# Replacements in a minibinder against a lipopolysaccharide core biosynthesis protein

A histidine at the end of a helix is the landmark of this site on the lipopolysaccharide core biosynthesis protein of Enterobacteriaceae. Beside it lie a hydrophobic patch, an exposed strand edge and a loop with accessible backbone. The structures here are predictions, and every outcome is computed from them rather than measured.

Target sequence: MIIEYIEGIELVDMPEISDEVRGKIKQSIYSLHQHGMVSGDPHKGNFILQGNEIRIIDLSGKRPSRQRKAKDRIDLERHYGIKNNVRDIGFYLLIYKKKLRNFLRRIKGKGKR

Starting minibinder, 63 residues: QSYISLFIRATKKKARIYYKRIKKSIKKKGSPYSLYPKKKHSFLIIYEEKDKIYRILIEIKDN

Predicted structure:
């Protein structure tokens, strides 16, 4: 009998992730975005490498937006070193919002100390 | 011919939402596609776009 059981390895259990696997992770997330979905938290624990394919174990049910897609892409760079080359309005809004929040936190922190 | 797989595991409610969103996205592109019969706990969509074959499997996880 040919067994249809296909065993995979979770990315969290891999000591190193190759450039080829990084490319597959990127392609998977970008494909989600193309189909109206977002990961929300694309950390290693949400992926399985099975054979030569990436499988996504869990993802957000939230409505997609340019900002949520941009956050996924930024998080890919943080988790895997995958360069984020998409500089759309969602990306700039997230960057601006983060800088403003950090500036306000710094001002608020001075007032409390 | 290139082959792209997207595998998603989700609760029943999320899986139905994803299935609808994927179908809408494919129809908006005007791409021909095949819907395979729903198995007990999964949805399968296969379509071709620009020399690539996309295979999208949504597996419904138990609560």
């Amino acid at each position: 009998m040919i067994i249809e059981y296909i065993e995979g390895i979770e990315l969290v259990d891999m000591p190193e992730i190759s450039d080829e696997v990084r490319g597959k992770i990127k392609q998977s997330i970008y494909s989600l975005h193309q189909h109206g979905m977002v990961s929300g938290d694309p950390h290693k624990g949400n992926f399985i490498l099975q054979g030569n394919e990436i499988r996504i174990i869990d993802l957000s049910g939230k409505r997609p937006s340019r900002q949520r897609k941009a956050k996924d892409r930024i998080d890919l760079e943080r988790h895997y070193g995958i360069k984020n080359n998409v500089r759309d309005i969602g990306f700039y809004l997230l960057i601006y919002k983060k800088k403003l929040r950090n500036f306000l936190r710094r001002i608020k922190g001075k007032g409390k100390r | 011919q290139s082959y792209i797989s997207l595998f998603i595991r989700a609760t029943k409610k999320k899986a139905r939402i994803y299935y609808k969103r994927i179908k809408k996205s494919i129809k908006k592109k005007g791409s021909p596609y095949s819907l395979y019969p729903k198995k007990k706990h999964s949805f399968l969509i296969i379509y071709e776009e620009k020399d690539k074959i996309y295979r999208i499997l949504i597996e419904i996880k138990d609560n």

The binder's first strand pairs with the target's strand at Ile56, setting binder Leu6 and Ile8 against the hydrophobic patch. From the binder's helix, Lys14, Tyr18 and Arg21 reach the target's loop backbone, while binder Ile22, Ser25, Tyr47 and Ile56 surround target His35. Each design is made from, and compared with, the best so far, called the working design.

## Leu6Ile + Arg21Gln + Ile60Val

Predicted affinity decreases with Leu6Ile + Arg21Gln + Ile60Val. In the working design, binder Leu6 rests against target Leu32, and binder Arg21 hydrogen-bonds to the backbone of target Gly36 and Lys62. The shorter glutamine may not span that gap, but the new complex is too uncertain to show it.

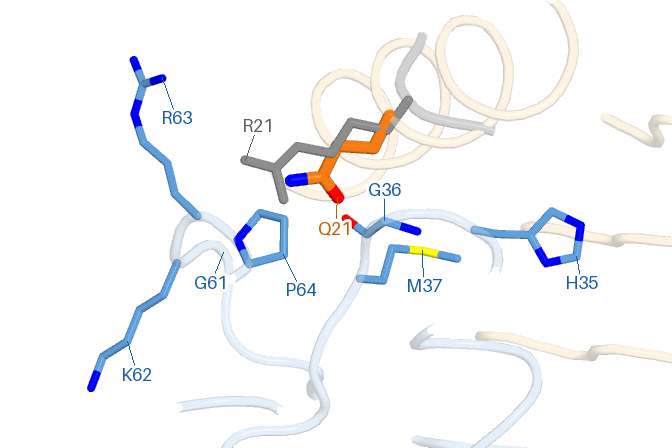
Arg21Gln, with the old side chain in gray, the new one in orange and target residues including Gly36, Gly61 and Lys62 in blue. Each close-up shows one of several predicted models, with close polar atoms joined by dashes; the description keeps to bonds found in a majority of the models.

## Phe7Asn + Thr11Ser + Glu49Asp + Leu57Ile

Phe7Asn + Thr11Ser + Glu49Asp + Leu57Ile ranks about level with the working design and is not kept. Like phenylalanine, binder Asn7 lies against target Arg55 and pairs with the backbone of target Ile56. It adds a hydrogen bond to target Glu53, with no net benefit in this combination. The other positions make no steady target contact.

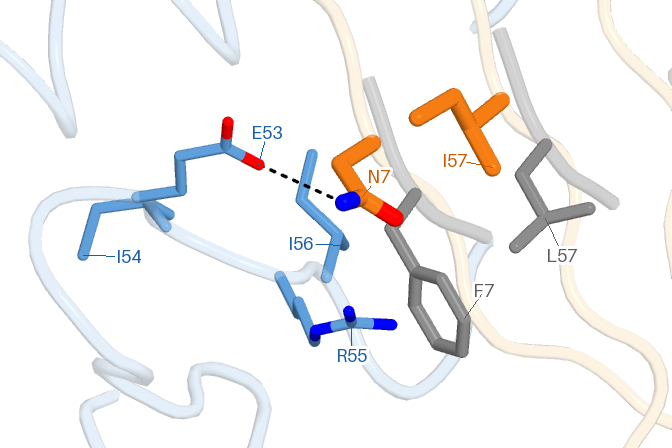
Phe7Asn + Leu57Ile beside target Glu53, Ile54, Arg55 and Ile56.

## Leu6His + Tyr18Arg + Tyr47Arg + Lys61Phe

Leu6His + Tyr18Arg + Tyr47Arg + Lys61Phe is predicted to weaken binding. Beforehand, binder Tyr18 covers target Met37 and Leu59, and binder Tyr47 hydrogen-bonds to target His35. The variant cannot be placed reliably, but charged arginines and a polar histidine plausibly suit this largely nonpolar surface poorly.

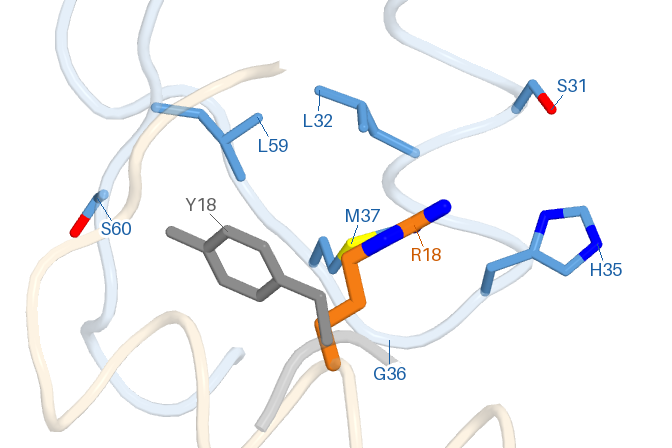
Tyr18Arg, overlaid on the working design's pose, near target Met37, Leu59 and Ser60.

## Leu6Ile + Arg9Leu + Arg21Lys + Tyr47Leu

Computed binding goes down with Leu6Ile + Arg9Leu + Arg21Lys + Tyr47Leu. No dependable pose emerges, so explanations are tentative. Lysine keeps the charge of binder Arg21 but lacks its branched hydrogen-bonding head, and leucine cannot reproduce the hydrogen bond from binder Tyr47 to target His35.

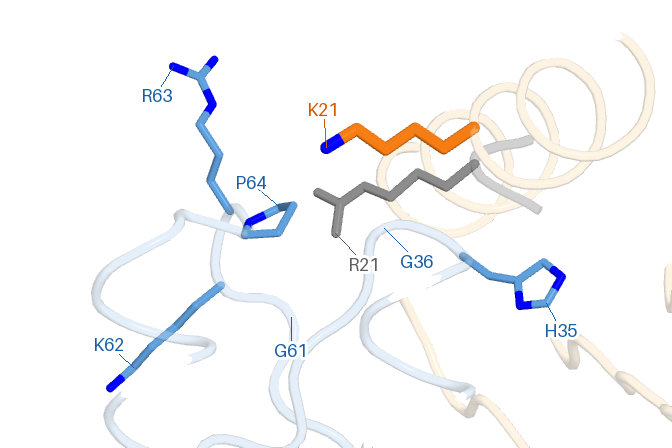
Arg21Lys near target Gly36, Gly61 and Lys62.

## Phe7Asn + Ser25Thr + Tyr33Phe

Phe7Asn + Ser25Thr + Tyr33Phe scores above the working design and takes its place. Binder Asn7 keeps the strand pairing and adds hydrogen bonds to target Glu53 and the backbone of target Ile54, which phenylalanine's ring cannot make. Binder Thr25 stays against target His35 but loses serine's bond to the backbone of target Gln34; binder Phe33 is off the interface. Since Phe7Asn also appears in the earlier level result, it cannot take sole credit.

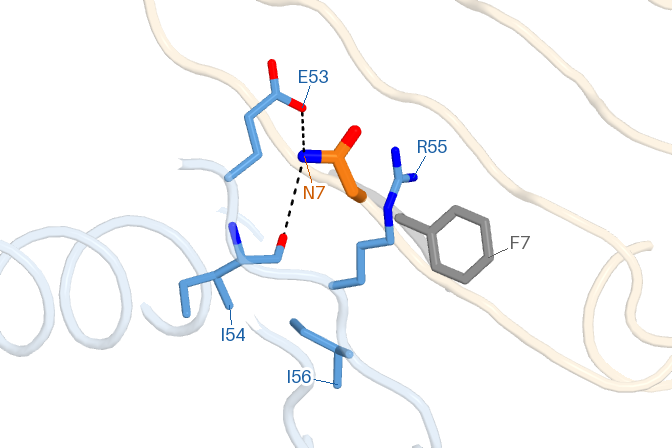
Phe7Asn alongside target Glu53, Ile54, Arg55 and Ile56.

## Ser5Pro + Lys27Arg

With Ser5Pro + Lys27Arg, predicted affinity increases greatly, and both replacements are carried forward. Binder Ser5 only grazes the target, whereas Pro5 sits against target Glu53 and its backbone hydrogen-bonds to target Gln27. Binder Arg9 also regains contact with target Ile57. Proline restricts backbone rotation and may hold the strand in a suitable shape. Binder Arg27 has no steady contact, though its effect is not tested separately.

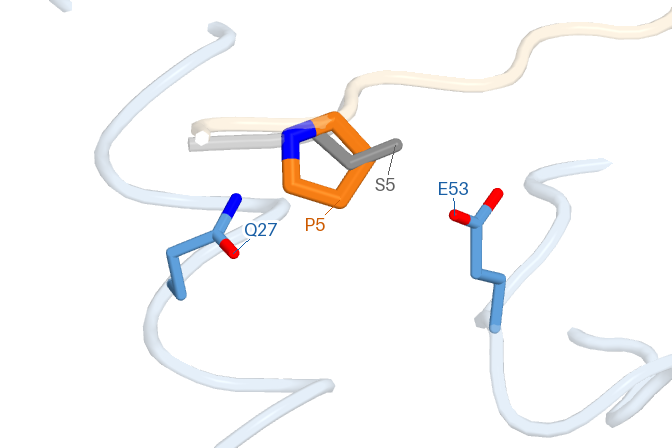
Ser5Pro with target Gln27 and Glu53.

## Tyr3Asn + Asn7Met + Arg9Trp + Tyr18Ile

Tyr3Asn + Asn7Met + Arg9Trp + Tyr18Ile ranks far lower. Binder Met7 loses the hydrogen bonds to target Glu53 and Ile54, and binder Ile18 keeps its hydrophobic contacts but lacks tyrosine's bond to the backbone of target Leu59. Binder Trp9 finds new contacts with target Ile48, Arg55 and Asp58, which apparently fail to compensate.

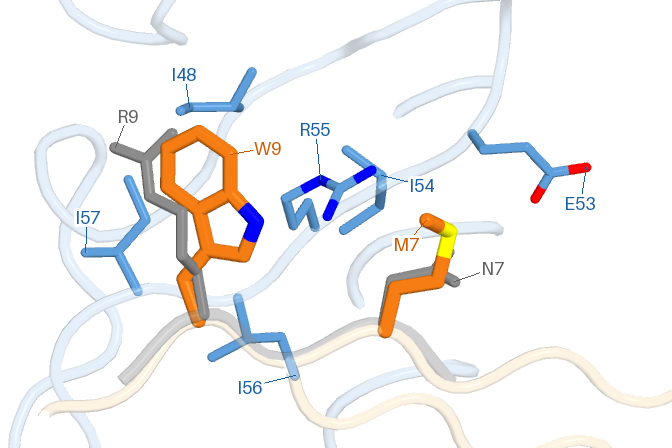
Arg9Trp + Asn7Met near target Ile48 and the stretch from Glu53 to Ile57.

## Leu6Ile + Ala10Val + Lys14Asp + Glu48Lys

Computed binding goes down sharply for Leu6Ile + Ala10Val + Lys14Asp + Glu48Lys. Binder Lys14 forms a salt bridge with target Asp58 and bonds to the backbone of target Leu59; aspartate does neither and may be repelled. Binder Ile6 shifts from target Leu32 toward His35, and binder Ile8 loses target Leu32 and Met37. Both charge and packing may contribute.

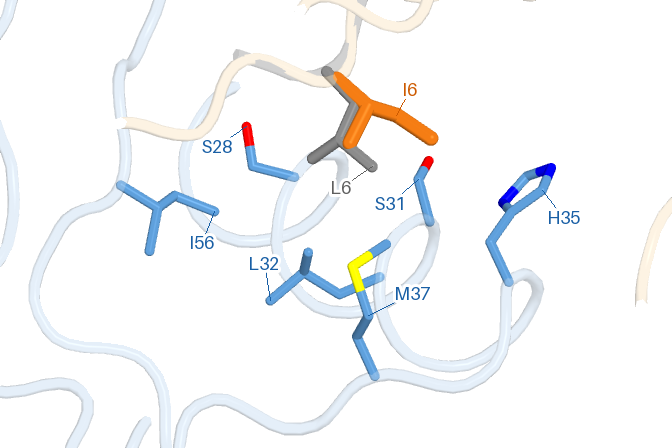
Leu6Ile among target Ser28, Ser31, Leu32 and His35.

## Ser31Ile + Asp51Asn

Ser31Ile + Asp51Asn leaves predicted affinity essentially unchanged, and the working design stays. Both positions lie in binder loops, with no steady target contact before or after, which fits the neutral result.

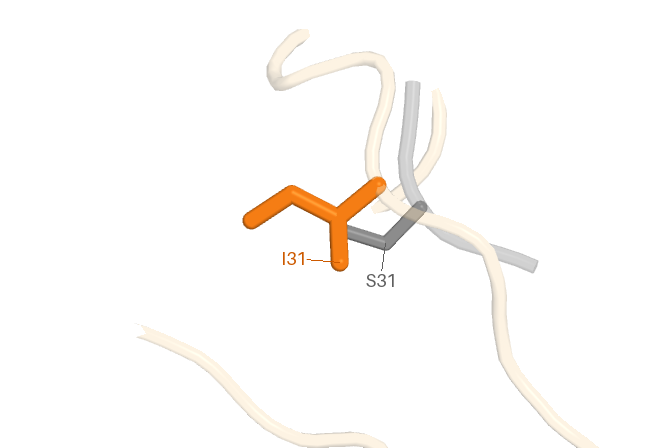
Ser31Ile in the binder, with no target residue close enough to draw.

## Pro5Arg + Leu6Phe + Arg9Ala + Lys61Arg

Pro5Arg + Leu6Phe + Arg9Ala + Lys61Arg scores far below the working design. Its placement is uncertain, leaving only the old contacts as a guide. Binder Leu6 fits against target Ser28, Ser31 and Leu32, where phenylalanine may be too bulky. The strand also gives up proline's rigidity and the arginine that lies against target Ile57.

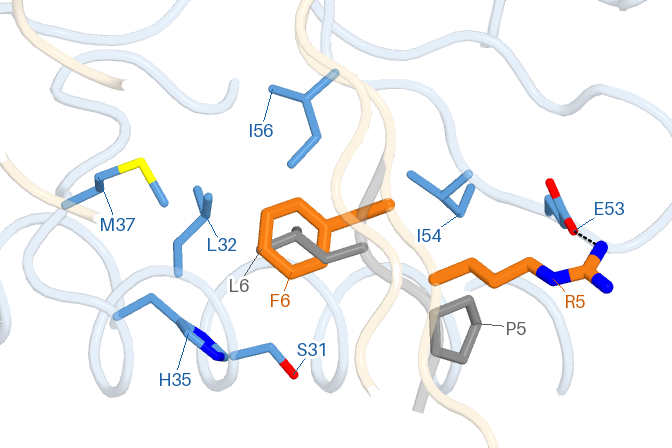
Leu6Phe + Pro5Arg near target Ser31, Leu32, His35 and Glu53.

## Arg9His + Arg21Met

Arg9His + Arg21Met is predicted to weaken binding greatly. Binder Arg21 hydrogen-bonds to the backbone of target Gly61 and Lys62, and methionine, although long, has no side-chain donor. Histidine may also fit target Ile57 less well than binder Arg9 does. The variant yields no trustworthy pose, and either replacement could be responsible.

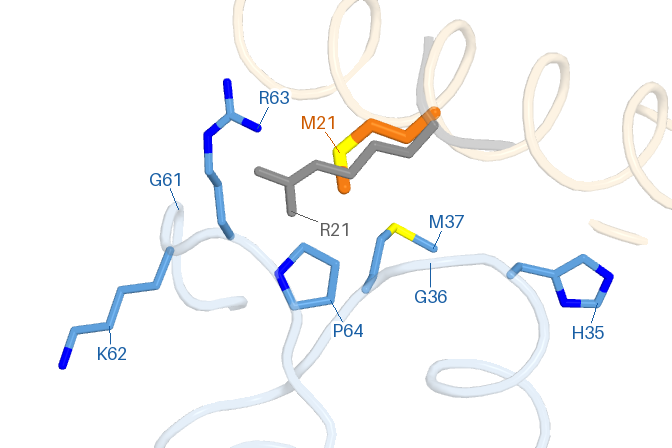
Arg21Met beside target Gly36, Met37, Gly61 and Lys62.

## Ser31Ile + Pro37Ser + Phe43Leu + Asp51Asn

Ser31Ile + Pro37Ser + Phe43Leu + Asp51Asn ranks higher and becomes the working design. None of these residues steadily touches the target, and binder Pro5 loses its bond to target Gln27, so the contacts do not explain the gain. Because Ser31Ile + Asp51Asn is neutral by itself, the difference points to Pro37Ser, Phe43Leu or the combination.

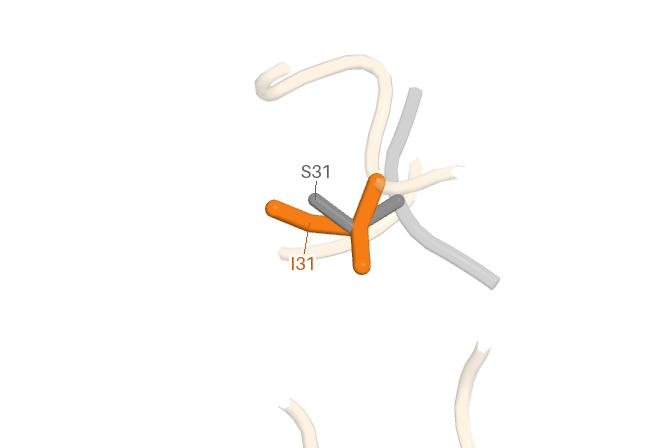
The binder's Ser31Ile replacement, with no target residue within drawing range.

## Asn7Gly + Arg9Gln + Lys61Trp

For Asn7Gly + Arg9Gln + Lys61Trp, predicted affinity decreases. Backbone pairing with target Ile56 survives, but binder Gly7 loses the contacts with target Glu53, Ile54 and Arg55. Binder Gln9 removes a positive charge near target Arg55, yet also lets go of target Ile57. This suggests that side chains along the strand add something beyond backbone pairing.

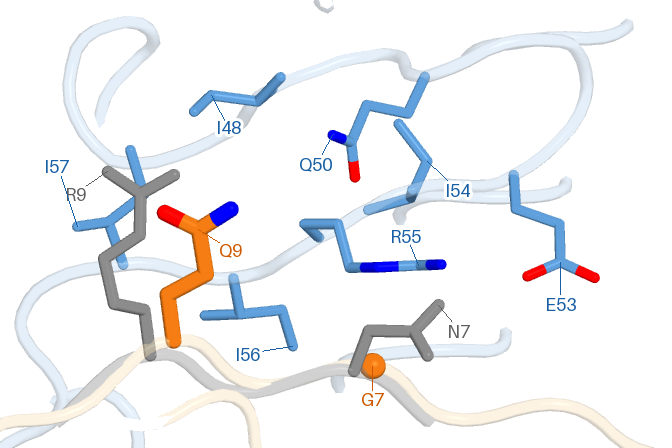
Arg9Gln + Asn7Gly along target Glu53, Arg55, Ile56 and Ile57.

## Pro5Thr + Arg27Lys + Asn51Asp

Computed binding goes down steeply with Pro5Thr + Arg27Lys + Asn51Asp. Binder Thr5 leaves target Glu53 and merely brushes target Gln27, while binder Arg21 loses its bond to target Gly36. The other replacements restore starting residues outside the interface, so losing proline is the likeliest cause, though it is not isolated.

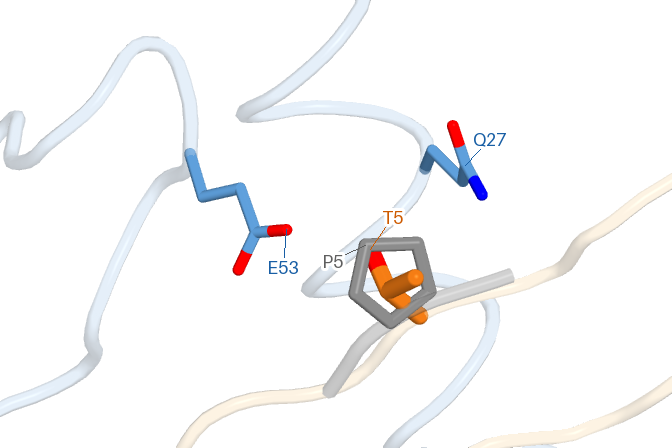
Pro5Thr near target Gln27 and Glu53.

## Asn7His + Ile22Leu + Tyr54Arg + Glu59Met

The design with Asn7His + Ile22Leu + Tyr54Arg + Glu59Met ranks much lower. In the working design, binder Ile22 and Tyr54 flank target His35, and binder Glu59 forms a salt bridge with target Arg55. Methionine cannot keep that charge pair, and histidine may not match the hydrogen bonds of binder Asn7, but the new complex is too poorly defined to confirm either reason.

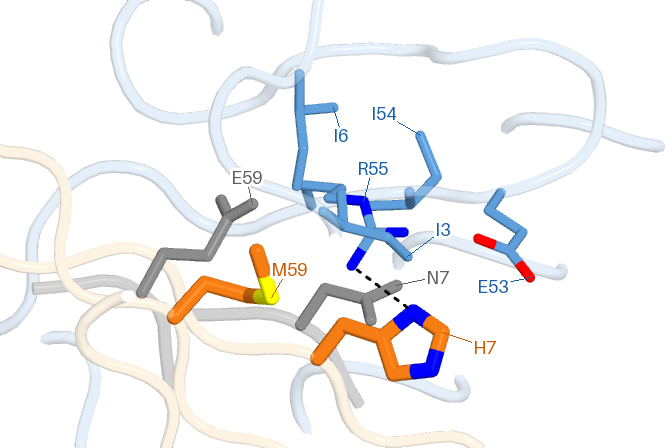
Asn7His + Glu59Met with target Glu53, Ile54 and Arg55.

## Pro5Lys + Arg21Trp + Glu49Asp + Leu57Ser

Pro5Lys + Arg21Trp + Glu49Asp + Leu57Ser scores below the working design. Binder Lys5 gains a salt bridge with target Glu53, and binder Ser57 hydrogen-bonds to target Arg55. However, binder Trp21 trades arginine's bonds to the backbone of target Gly36, Gly61 and Lys62 for contact with target Met37. Losing those bonds, the proline or both probably outweighs the additions.

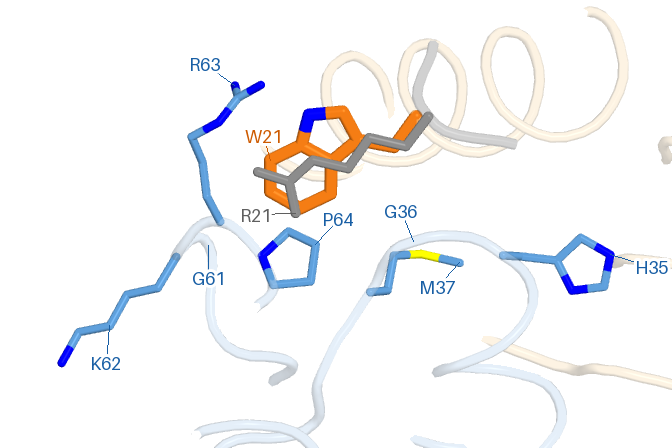
Arg21Trp near target Gly36, Met37, Gly61 and Lys62.

## Leu6Ile + Arg21Gln + Lys39Ser

Predicted affinity decreases greatly with Leu6Ile + Arg21Gln + Lys39Ser. Binder Ile6 retains target Ser31 but loses Ser28 and Leu32, perhaps because isoleucine branches closer to the backbone than leucine. Binder Gln21 touches target Gly36 without arginine's hydrogen bonds, and binder Tyr18 loses its bonds to target Leu59 and Ser60.

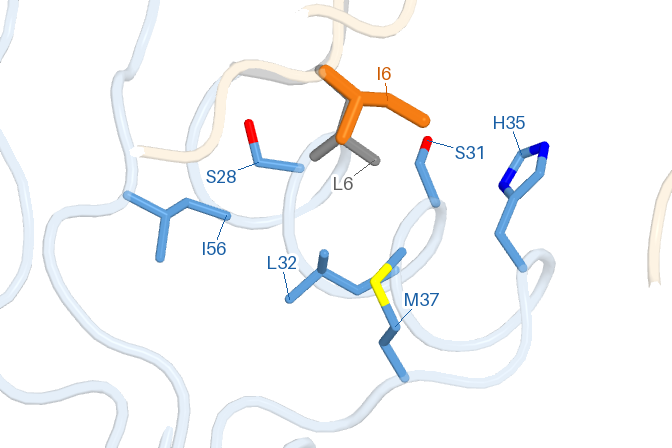
Leu6Ile facing target Ser28, Ser31 and Leu32.

## Ile8Met + Ile56Arg

Ile8Met + Ile56Arg is predicted to weaken binding severely. Binder Ile8 nestles among target Leu32, Met37 and Leu59, and binder Ile56 lies against target His35. A flexible methionine may fill the patch less snugly, and arginine may crowd the histidine, although no reliable pose is available to check.

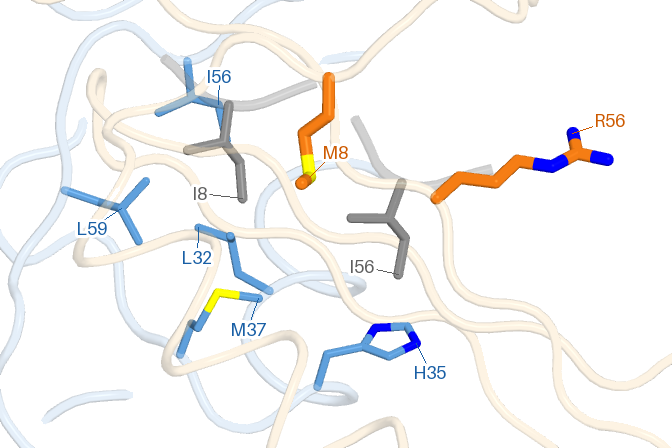
Ile8Met + Ile56Arg, overlaid on the working design's pose, with target Leu32, His35, Met37 and Leu59.

## Tyr3Leu + Ile8Tyr + Tyr47Arg

Tyr3Leu + Ile8Tyr + Tyr47Arg scores far below the working design. How it would dock is unclear. Tyrosine is probably too large and polar for the space that binder Ile8 fills, and Tyr47Arg removes an aromatic partner of target His35. Binder Tyr3 has only a glancing contact with target Glu53 to lose.

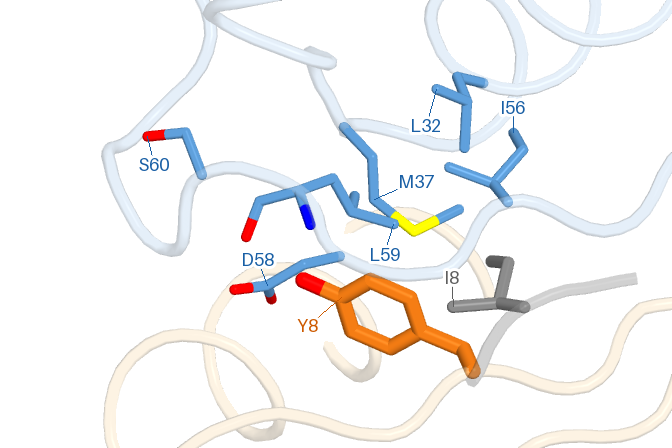
Ile8Tyr, overlaid on the working design's pose, near target Leu32, Met37 and Leu59.

## The resulting design

The best design overall comes from Ser31Ile + Pro37Ser + Phe43Leu + Asp51Asn, added to Phe7Asn + Ser25Thr + Tyr33Phe and Ser5Pro + Lys27Arg. It ranks far higher than the start, and its interface is predicted with confidence.

Final sequence: QSYIPLNIRATKKKARIYYKRIKKTIRKKGIPFSLYSKKKHSLLIIYEEKNKIYRILIEIKDN

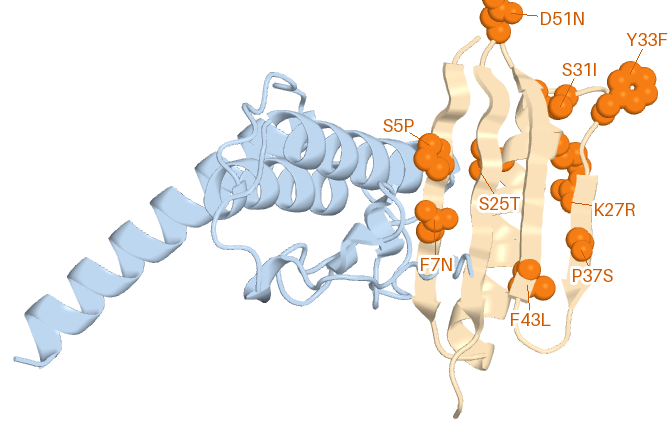
The whole final complex, with the target in pale blue, the binder in pale orange and side chains that differ from the start as orange spheres.

## What this target wants from a binder

The predictions favor a binder strand paired with the backbone of target Ile56. Along it, they favor a rigid Pro5, a small hydrogen-bonding Asn7 and a long Arg9 reaching target Ile57. Aliphatic Leu6 and Ile8 on the binder cover the patch formed by target Leu32, Met37 and Leu59.

On the binder's helix, the favored side chains donate hydrogen bonds to the target's loop backbone: Tyr18, Arg21 and Lys14, which also pairs with target Asp58. Target His35 is best surrounded by uncharged and aromatic binder residues, here Ile22, Thr25, Tyr47, Tyr54 and Ile56. Binder Glu59 supplies an opposite charge for target Arg55.

Replacements come in groups, so preferences at single positions remain inferences. Still, every design that replaces binder Leu6, Ile8, Arg9, Tyr18, Arg21 or Tyr47 ranks lower, as does every one that removes Pro5 or Asn7. The predictions argue against arginine around target His35, negative charge at binder position 14, trading hydrogen bonds to the target's backbone for hydrophobic bulk, and assuming that a swap as modest as Leu6Ile is harmless.